# A nanobody against a bacterial kinase

The target is a bacterial kinase, or possibly one domain of it.

Target sequence: MAVLHLMVGLPGSGKTTRAKALAAETGALRLTPDEWQNRLFSDDMHHPDHDRRHSEIEALMWEIATAFLGAGGDVILDFGFWTRAERASFARRAEAMGAQCRIHYEDIALDELERRVSARNATAAGGHFVIPLDNLRQWAKVFQPPDAEELSGRFTA

Starting nanobody: EVQLVESGGGLVQAGGSLRLSCAASGFTFRGASMGWYRQAPGKQRVVVAYILRGGYTAYPDSVKGRFTISRDNAKNTVYLQMNSLKPEDTAVYYCAKLTVSDYNIIPQWGQGTQVTVSS

The two are predicted to dock like this:
Amino acid sequence: MAVLHLMVGLPGSGKTTRAKALAAETGALRLTPDEWQNRLFSDDMHHPDHDRRHSEIEALMWEIATAFLGAGGDVILDFGFWTRAERASFARRAEAMGAQCRIHYEDIALDELERRVSARNATAAGGHFVIPLDNLRQWAKVFQPPDAEELSGRFTA
Amino acid sequence: EVQLVESGGGLVQAGGSLRLSCAASGFTFRGASMGWYRQAPGKQRVVVAYILRGGYTAYPDSVKGRFTISRDNAKNTVYLQMNSLKPEDTAVYYCAKLTVSDYNIIPQWGQGTQVTVSS
């Protein structure tokens, strides 16, 4: 039974590092939108088409994921999945294809996340790779952590 | 260039409702993530609603169930419906375009609209 893996986390939480480790362990196809965005369009977050391009990349990634899951292959979507509704939507899509859906999430206290982001910022080359702590704090206010139901593999609409 | 123009603010009694609008231009609106923030006097600007790609919405606990963000892609407009208003909701409300990546979320702000809730 094919597995759709959803990588859940705020920017700077180590989500992509976990996705890479999971891919190495399982052989699953890892789809990380920012890698494709950077490869195709460079790291230009200020381009007026950035969000449209990112959305089109994710849509194409879903088409690829559908083909891979249908062939019995495992897929990792490294999309962040901040809301319960989005996670439930993808779980329903996987179920409709006869695939399992699994959440991967590290529950990190905001203080620890801030420490990790600060350490990462200190070693970054600057620019677009720096996460301002004030932005992170605002994002945390609206992030919907996976609940026990989602973590057990049960999803409700 | 990104332009965001908020409207619909004003004075309202506690328990009342207001609907804010934000007219957007200068970027591809469909698919962009948008938000509403507010700033009370002497306070930090804080998020009160996101609407992300795919139409998924999120709210902090302080406004959940009372505030609703929505968008109209044909009109390039984002809305904030505010119900059951409280005096602590008094603030300047800002529309934001959110550019999101694995590394950052970068808001770009409108001019703001004042909301005053009297007791």
């Amino acid at each position: 039974m094919a597995v759709l893996h959803l990588m859940v986390g705020l920017p700077g939480s180590g989500k992509t590092t976990r996705a890479k480790a999971l891919a190495a362990e399982t052989g699953a196809l890892r789809l990380t939108p920012d890698e494709w965005q950077n490869r195709l369009f460079s790291d230009d977050m200020h381009h007026p088409d950035h969000d449209r391009r990112h959305s089109e990349i994710e849509a194409l990634m879903w088409e690829i994921a559908t083909a891979f899951l249908g062939a019995g292959g495992d897929v990792i979507l490294d999309f962040g999945f901040w809301t319960r509704a989005e996670r439930a939507s993808f779980a329903r899509r996987a179920e409709a294809m006869g695939a399992q859906c699994r959440i991967h999430y590290e529950d990190i206290a905001l203080d620890e996340l801030e420490r990790r982001v600060s350490a990462r910022n200190a070693t970054a080359a600057g620019g677009h790779f720096v996460i301002p702590l004030d932005n992170l704090r605002q994002w945390a206010k609206v992030f919907q952590p996976p609940d026990a139901e989602e973590l057990s593999g049960r999803f409700t609409a | 260039e990104v332009q965001l123009v908020e409207s619909g603010g004003g004075l309202v009694q506690a328990g009342g409702s207001l609907r804010l609008s934000c007219a957007a231009s200068g970027f591809t609106f469909r698919g962009a993530s948008m938000g509403w923030y507010r700033q009370a006097p002497g306070k930090q600007r804080v998020v009160v609603a996101y609407i992300l790609r795919g139409g998924y919405t999120a709210y902090p606990d302080s406004v959940k169930g009372r505030f609703t963000i929505s968008r109209d892609n044909a009109k390039n407009t984002v809305y904030l419906q505010m119900n059951s208003l409280k005096p602590e909701d008094t603030a300047v409300y800002y529309c934001a375009k959110l550019t999101v990546s694995d590394y950052n979320i970068i808001p770009q702000w409108g001019q703001g609209t004042q909301v005053t809730v009297s007791s």

The site combines charged residues, including Lys15, Asp34, Asp51 and Glu58, with nonpolar surface from Met45, Trp82, Trp139 and Val142. Numbering is sequential along each chain and follows no antibody scheme. All structures and outcomes here are model predictions, and experiments might show otherwise. Each mutant is made from and compared with the incumbent, the best design so far.

## 1. K97L

K97L: a worse binder, by prediction. In CDR3, Lys97 forms a salt bridge with target Asp51. Leucine cannot pair with that carboxylate, which may explain the loss, although the mutant's binding geometry is uncertain. Lys97 stays.

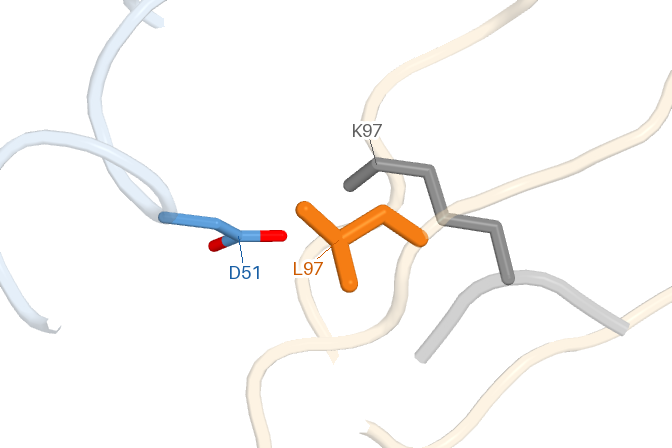
K97L beside target Asp51, with the old side chain gray, the new one orange and the target blue. Dashes in these pictures mark polar contacts in a single prediction; a bond that most other predictions lack is treated as absent in the text.

## 2. N104K

The N104K mutant is predicted to bind less strongly than the incumbent. Asn104 of CDR3 rests on target Met45 and hydrogen-bonds to the backbone of Val130. The longer, charged lysine probably fits this spot poorly, but no reliable pose emerges to confirm it.

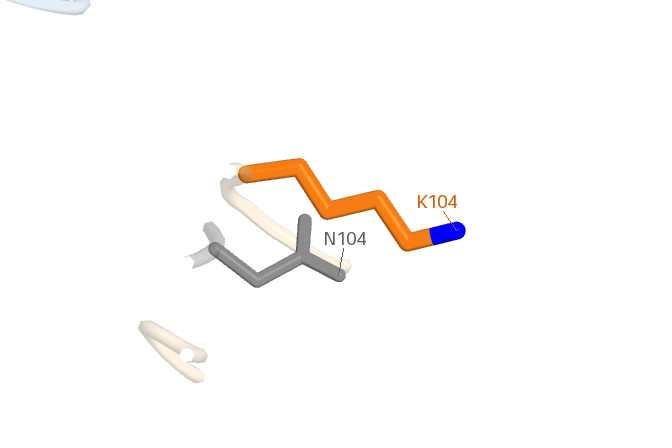
N104K, with the old binder laid onto the new pose and no target residue near enough to draw.

## 3. F27L+I105L+I106V

The binder is altered by F27L+I105L+I106V, and its predicted grip loosens. In the incumbent, Phe27 of CDR1 grazes target Pro48. In CDR3, Ile105 lies against target Pro11, Trp82 and Trp139, and Ile106 against Met45. All the replacements remain hydrophobic, suggesting that shape matters, but the mutant cannot be placed confidently and no single mutation can be blamed.

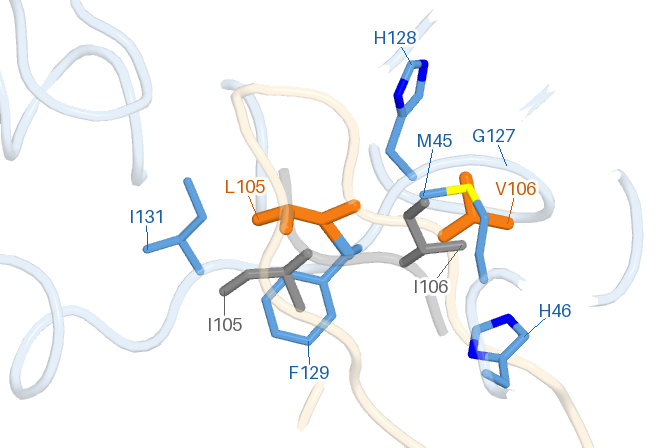
I105L+I106V near target Met45, His46, Phe129 and Ile131, with the old binder superposed on the new pose.

## 4. N104L

N104L: a weaker binder in the model. Leucine is close to asparagine in size but has no amide to offer the backbone of target Val130. The pose is uncertain, yet this result and N104K together suggest a preference for a compact polar group.

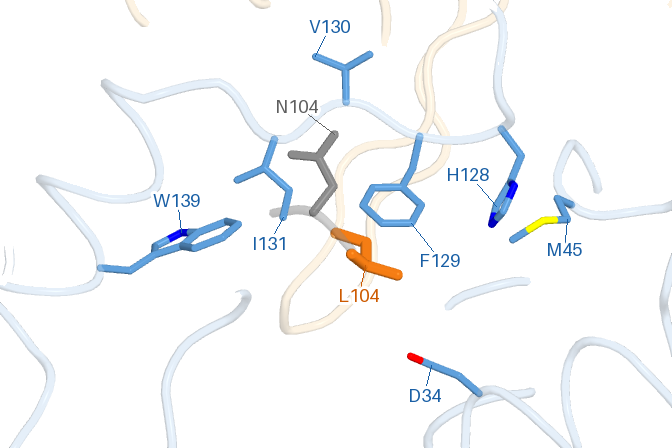
N104L among target Met45, Phe129, Val130 and Ile131.

## 5. S101K

The S101K mutant is expected to bind less strongly than the incumbent. Ser101 of CDR3 sits against target Met45, where a long, charged side chain may be hard to accommodate. The new contacts cannot be assigned with confidence.

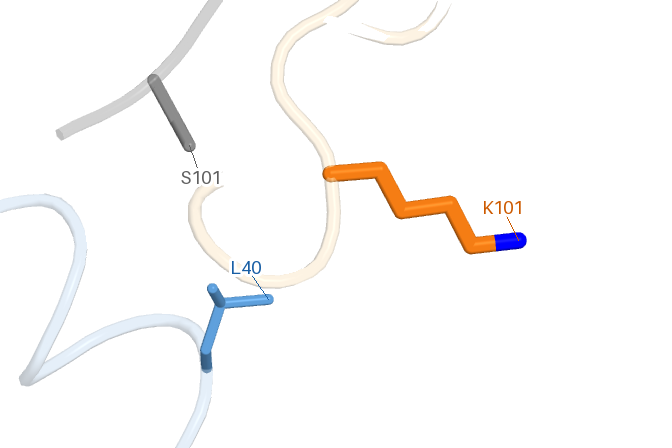
S101K near target Leu40, with the old binder superposed on the new pose.

## 6. G31K+R53I+I105M

With G31K+R53I+I105M, the modelled grip loosens. Gly31 of CDR1 only brushes target Asp51 and Ser55, while Arg53 of CDR2 forms a salt bridge with Glu58. Isoleucine cannot keep that bridge, and methionine puts a flexible chain where binder Ile105 meets the target's tryptophans. The effects cannot be separated, and the pose is unreliable. The starting design remains the incumbent.

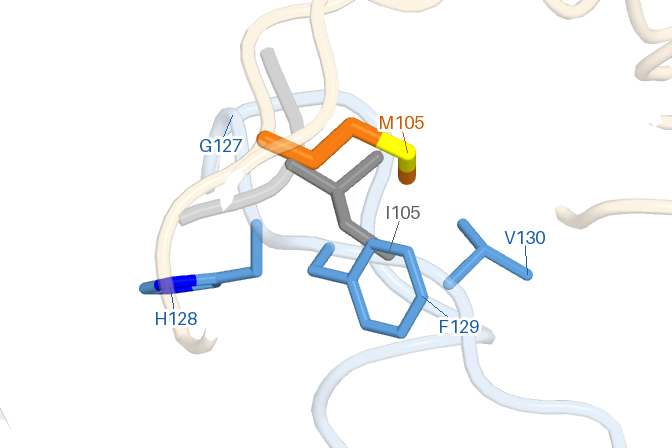
I105M near target Gly127 to Val130, with the old binder superposed on the new pose.

## 7. G31Y

G31Y: a far better binder, by prediction. Where glycine hardly reaches the target, tyrosine lies against the helical residues Asp51, Arg52 and Ser55. Its broad ring and polar tip probably suit this polar surface. Binder Thr28 loses its contacts with target Asp49 and Arg52, but Val100 gains a backbone hydrogen bond to target His50, and Tyr103 reaches target His128. This mutant becomes the incumbent.

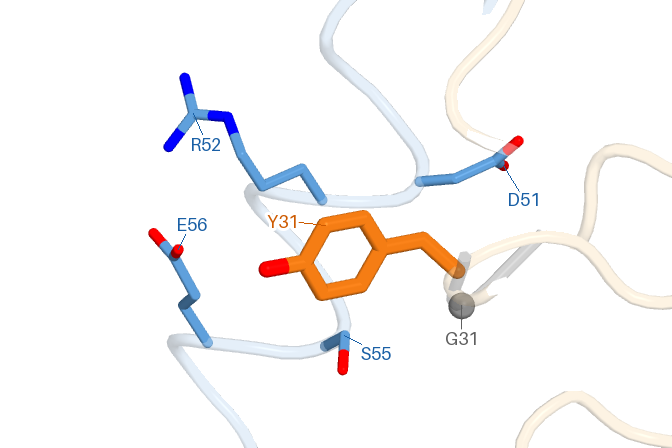
G31Y with target Asp51, Arg52, Ser55 and Glu56.

## 8. L98K

The L98K mutant is predicted to bind far less strongly than the incumbent. Leu98 of CDR3 makes only glancing contact with target Trp139, too little to explain so large a loss. Burying a charge or disturbing the loop may be responsible, but there is no dependable pose to consult.

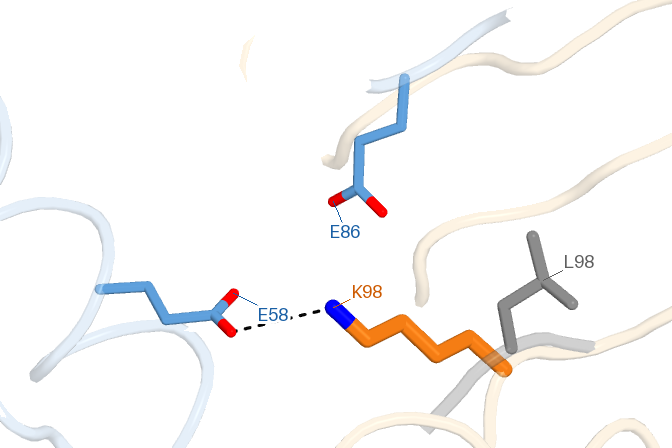
L98K near target Glu58 and Glu86, with the old binder superposed on the new pose.

## 9. L98M

The binder is altered by L98M, and its computed grip loosens. Methionine meets target Trp139 more fully than leucine does, while binder Tyr103 leaves target His128. The added contact may not repay the cost of ordering a flexible side chain. The incumbent keeps Leu98.

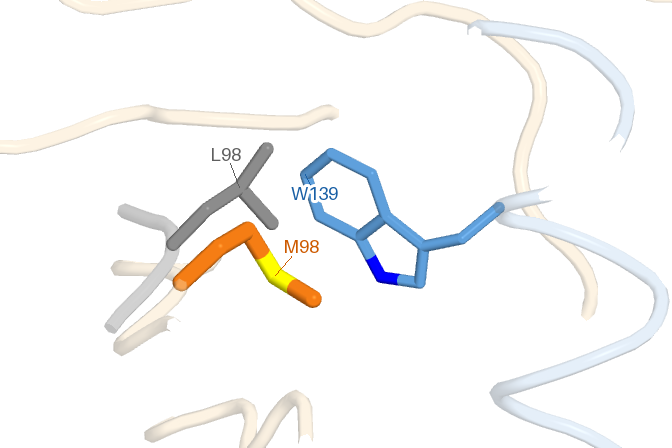
L98M beside target Trp139.

## 10. V100I+N104W+I105Y

V100I+N104W+I105Y: a worse binder in the model. Ile100 adds contacts with target Asp51 and His54. Trp104 gives up asparagine's hold on target Met45 and Val130 and spreads across a patch including Pro11, Trp82, Ile131 and Trp139. Tyr105 shifts a backbone hydrogen bond from target Asn135 to Trp139, and binder Tyr103 loses target His128 and Phe129. The extra bulk may displace CDR3 despite the new packing.

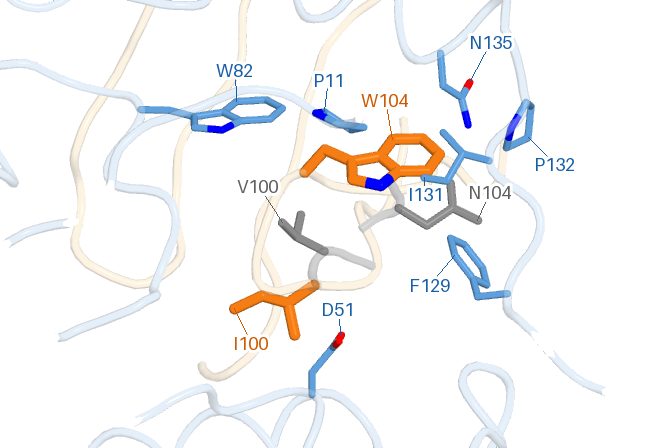
V100I+N104W near target Pro11, Asp51, Trp82 and Phe129, with the old binder superposed on the new pose.

## 11. I105Y

Alone, I105Y is expected to bind less strongly than the incumbent. Tyrosine stays against target Trp82, but its packing with Trp139 is lost, and its backbone hydrogen bond again moves from Asn135 to Trp139. Binder Ser101 also leaves target Met45. This mutation may therefore account for some of the preceding loss.

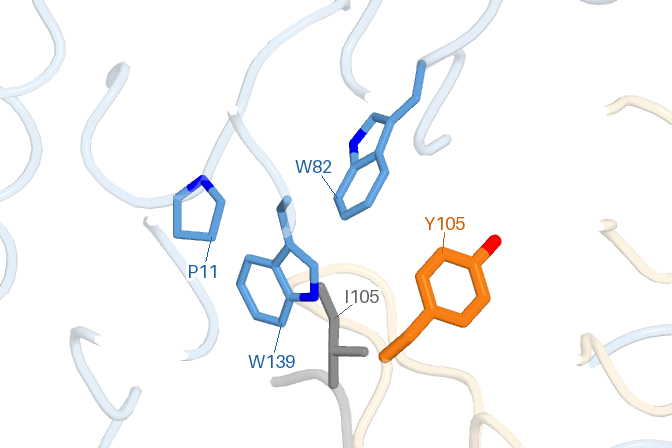
I105Y with target Pro11, Trp82 and Trp139.

## 12. I105W

With I105W, the predicted grip loosens. Tryptophan preserves isoleucine's contacts with target Trp82, Trp139 and Asn135, although binder Tyr103 loses target His128. The contacts do not clearly explain the result, but with I105Y it suggests that isoleucine fits better than a large ring. The G31Y mutant remains the incumbent.

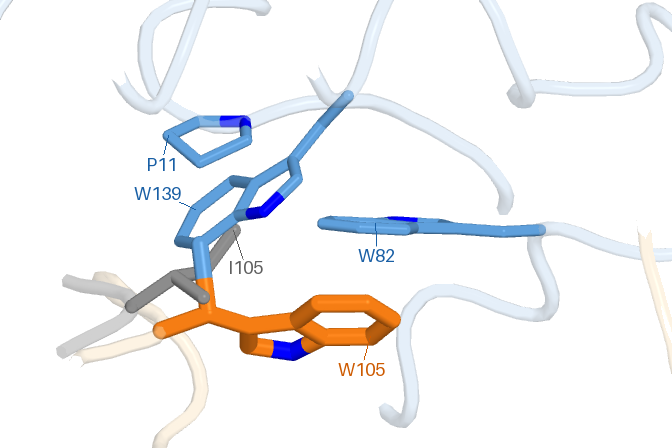
I105W with target Pro11, Trp82 and Trp139.

## 13. Y50H+L98V+P107I

Y50H+L98V+P107I: a better binder, by prediction. In CDR2, binder His50 keeps tyrosine's contact with target Trp139 and exchanges Trp82 for Val142. Val98 and Ile107 of CDR3 settle against target Trp139 and Asn135, respectively, which their predecessors only graze. Binder Asp102 also gains a salt bridge to target Lys15 and a hydrogen bond to Thr16. The loops may seat better, though no one mutation can take the credit. All three are carried forward.

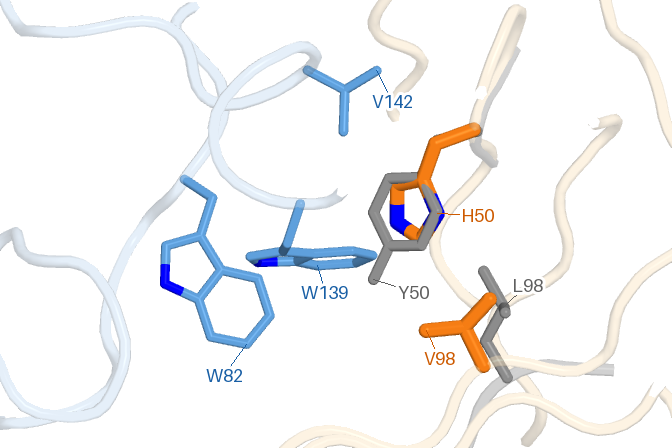
Y50H+L98V with target Trp82, Trp139 and Val142.

## 14. S33N

The S33N mutant is predicted to bind more strongly than the incumbent. Ser33 of CDR1 has no steady contact, whereas the longer asparagine reaches target Trp139. Hydrogen bonds also appear from binder Gln44 to target Asp134 and from binder His50 to the backbone of target Gln138, so the benefit may be partly indirect. Asn33 is kept.

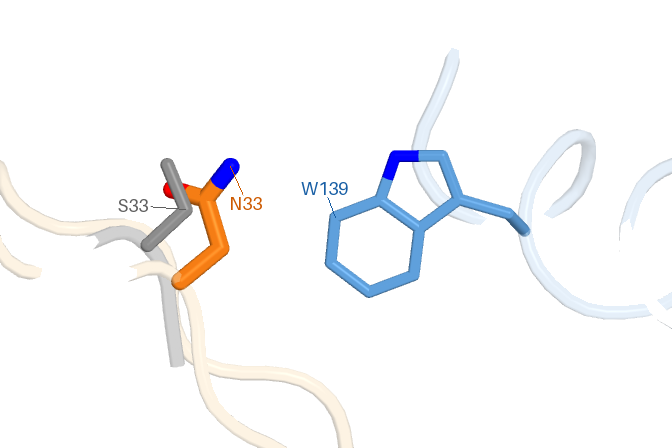
S33N beside target Trp139.

## 15. L52F

The binder is altered by L52F, and its modelled grip tightens. Leu52 of CDR2 touches target Trp139, while phenylalanine extends to Trp82 and Thr83 as well. A ring plausibly suits this aromatic surface well enough to outweigh the loss of binder Asn33's contact with Trp139 and of Gln44's hydrogen bond. Phe52 joins the incumbent.

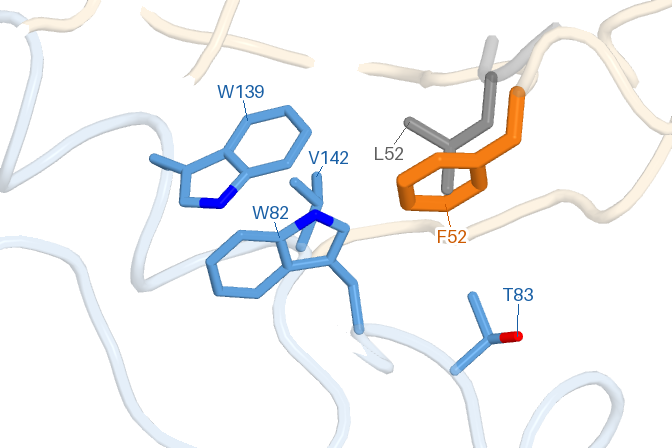
L52F with target Trp82, Thr83, Trp139 and Val142.

## 16. T28P+D102Y+N104D

T28P+D102Y+N104D: a worse binder in the model. Pro28 of CDR1 trades faint contact with target Pro48 and Asp49 for packing against Arg52, and Asp104 stays on target Met45. Tyr102 relieves the like-charge crowding with target Asp34 and Asp78, but forfeits the salt bridge to Lys15 and the hydrogen bond to Thr16. Binder Ile105 also loses its packing with target Trp139. These losses may dominate, though their shares are unknown. The incumbent stands.

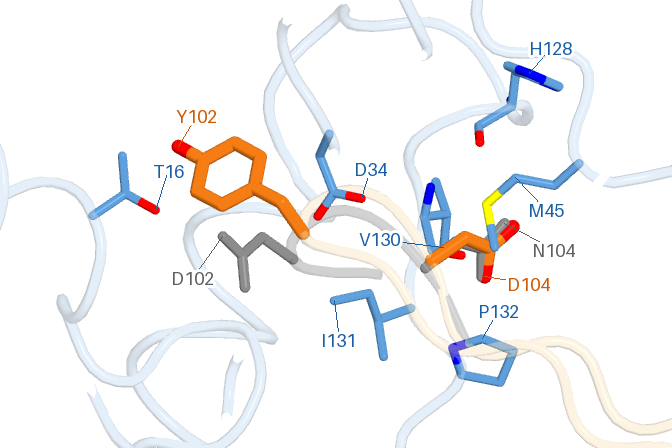
D102Y+N104D among target Thr16, Asp34, Met45 and Val130.

## The best design

The best of the series carries G31Y+S33N+Y50H+L52F+L98V+P107I. It is predicted to bind far better than the start, and its interface is modelled with confidence.

Final sequence: EVQLVESGGGLVQAGGSLRLSCAASGFTFRYANMGWYRQAPGKQRVVVAHIFRGGYTAYPDSVKGRFTISRDNAKNTVYLQMNSLKPEDTAVYYCAKVTVSDYNIIIQWGQGTQVTVSS

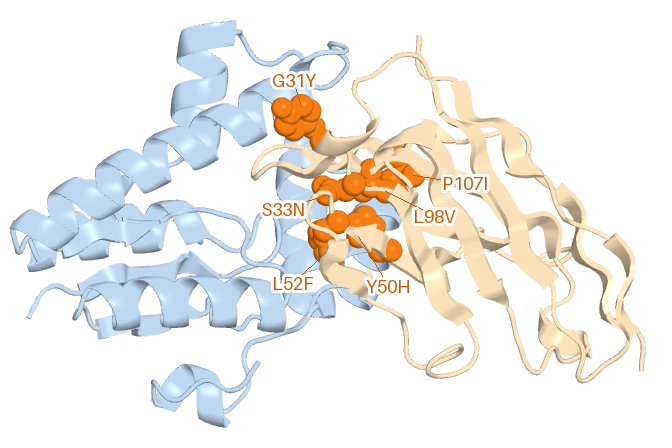
The whole final complex, with the target pale blue, the binder pale orange and the side chains that differ from the start as orange spheres.

## What the target wants

The predictions favor close packing around target Trp82 and Trp139, with an aromatic ring at binder position 52 and branched, aliphatic isoleucine at 105. Binder Asn33 also helps, as do His50, Val98 and Ile107 taken as a set. The largest single gain comes from tyrosine at 31, lying against the target helix at Asp51, Arg52 and Ser55.

They also favor keeping binder Lys97 opposite target Asp51, and a compact amide at 104 beside target Met45. Binder Arg53 and Asp102, paired with target Glu58 and Lys15, appear worth keeping too, although neither is changed in isolation.

The substitutions to avoid are lysine at binder positions 98, 101 or 104, leucine at 97 or 104, methionine at 98, and tyrosine or tryptophan at 105. New rings improve predicted binding at 31 and 52, but no mutant that adds one to CDR3 improves on its incumbent.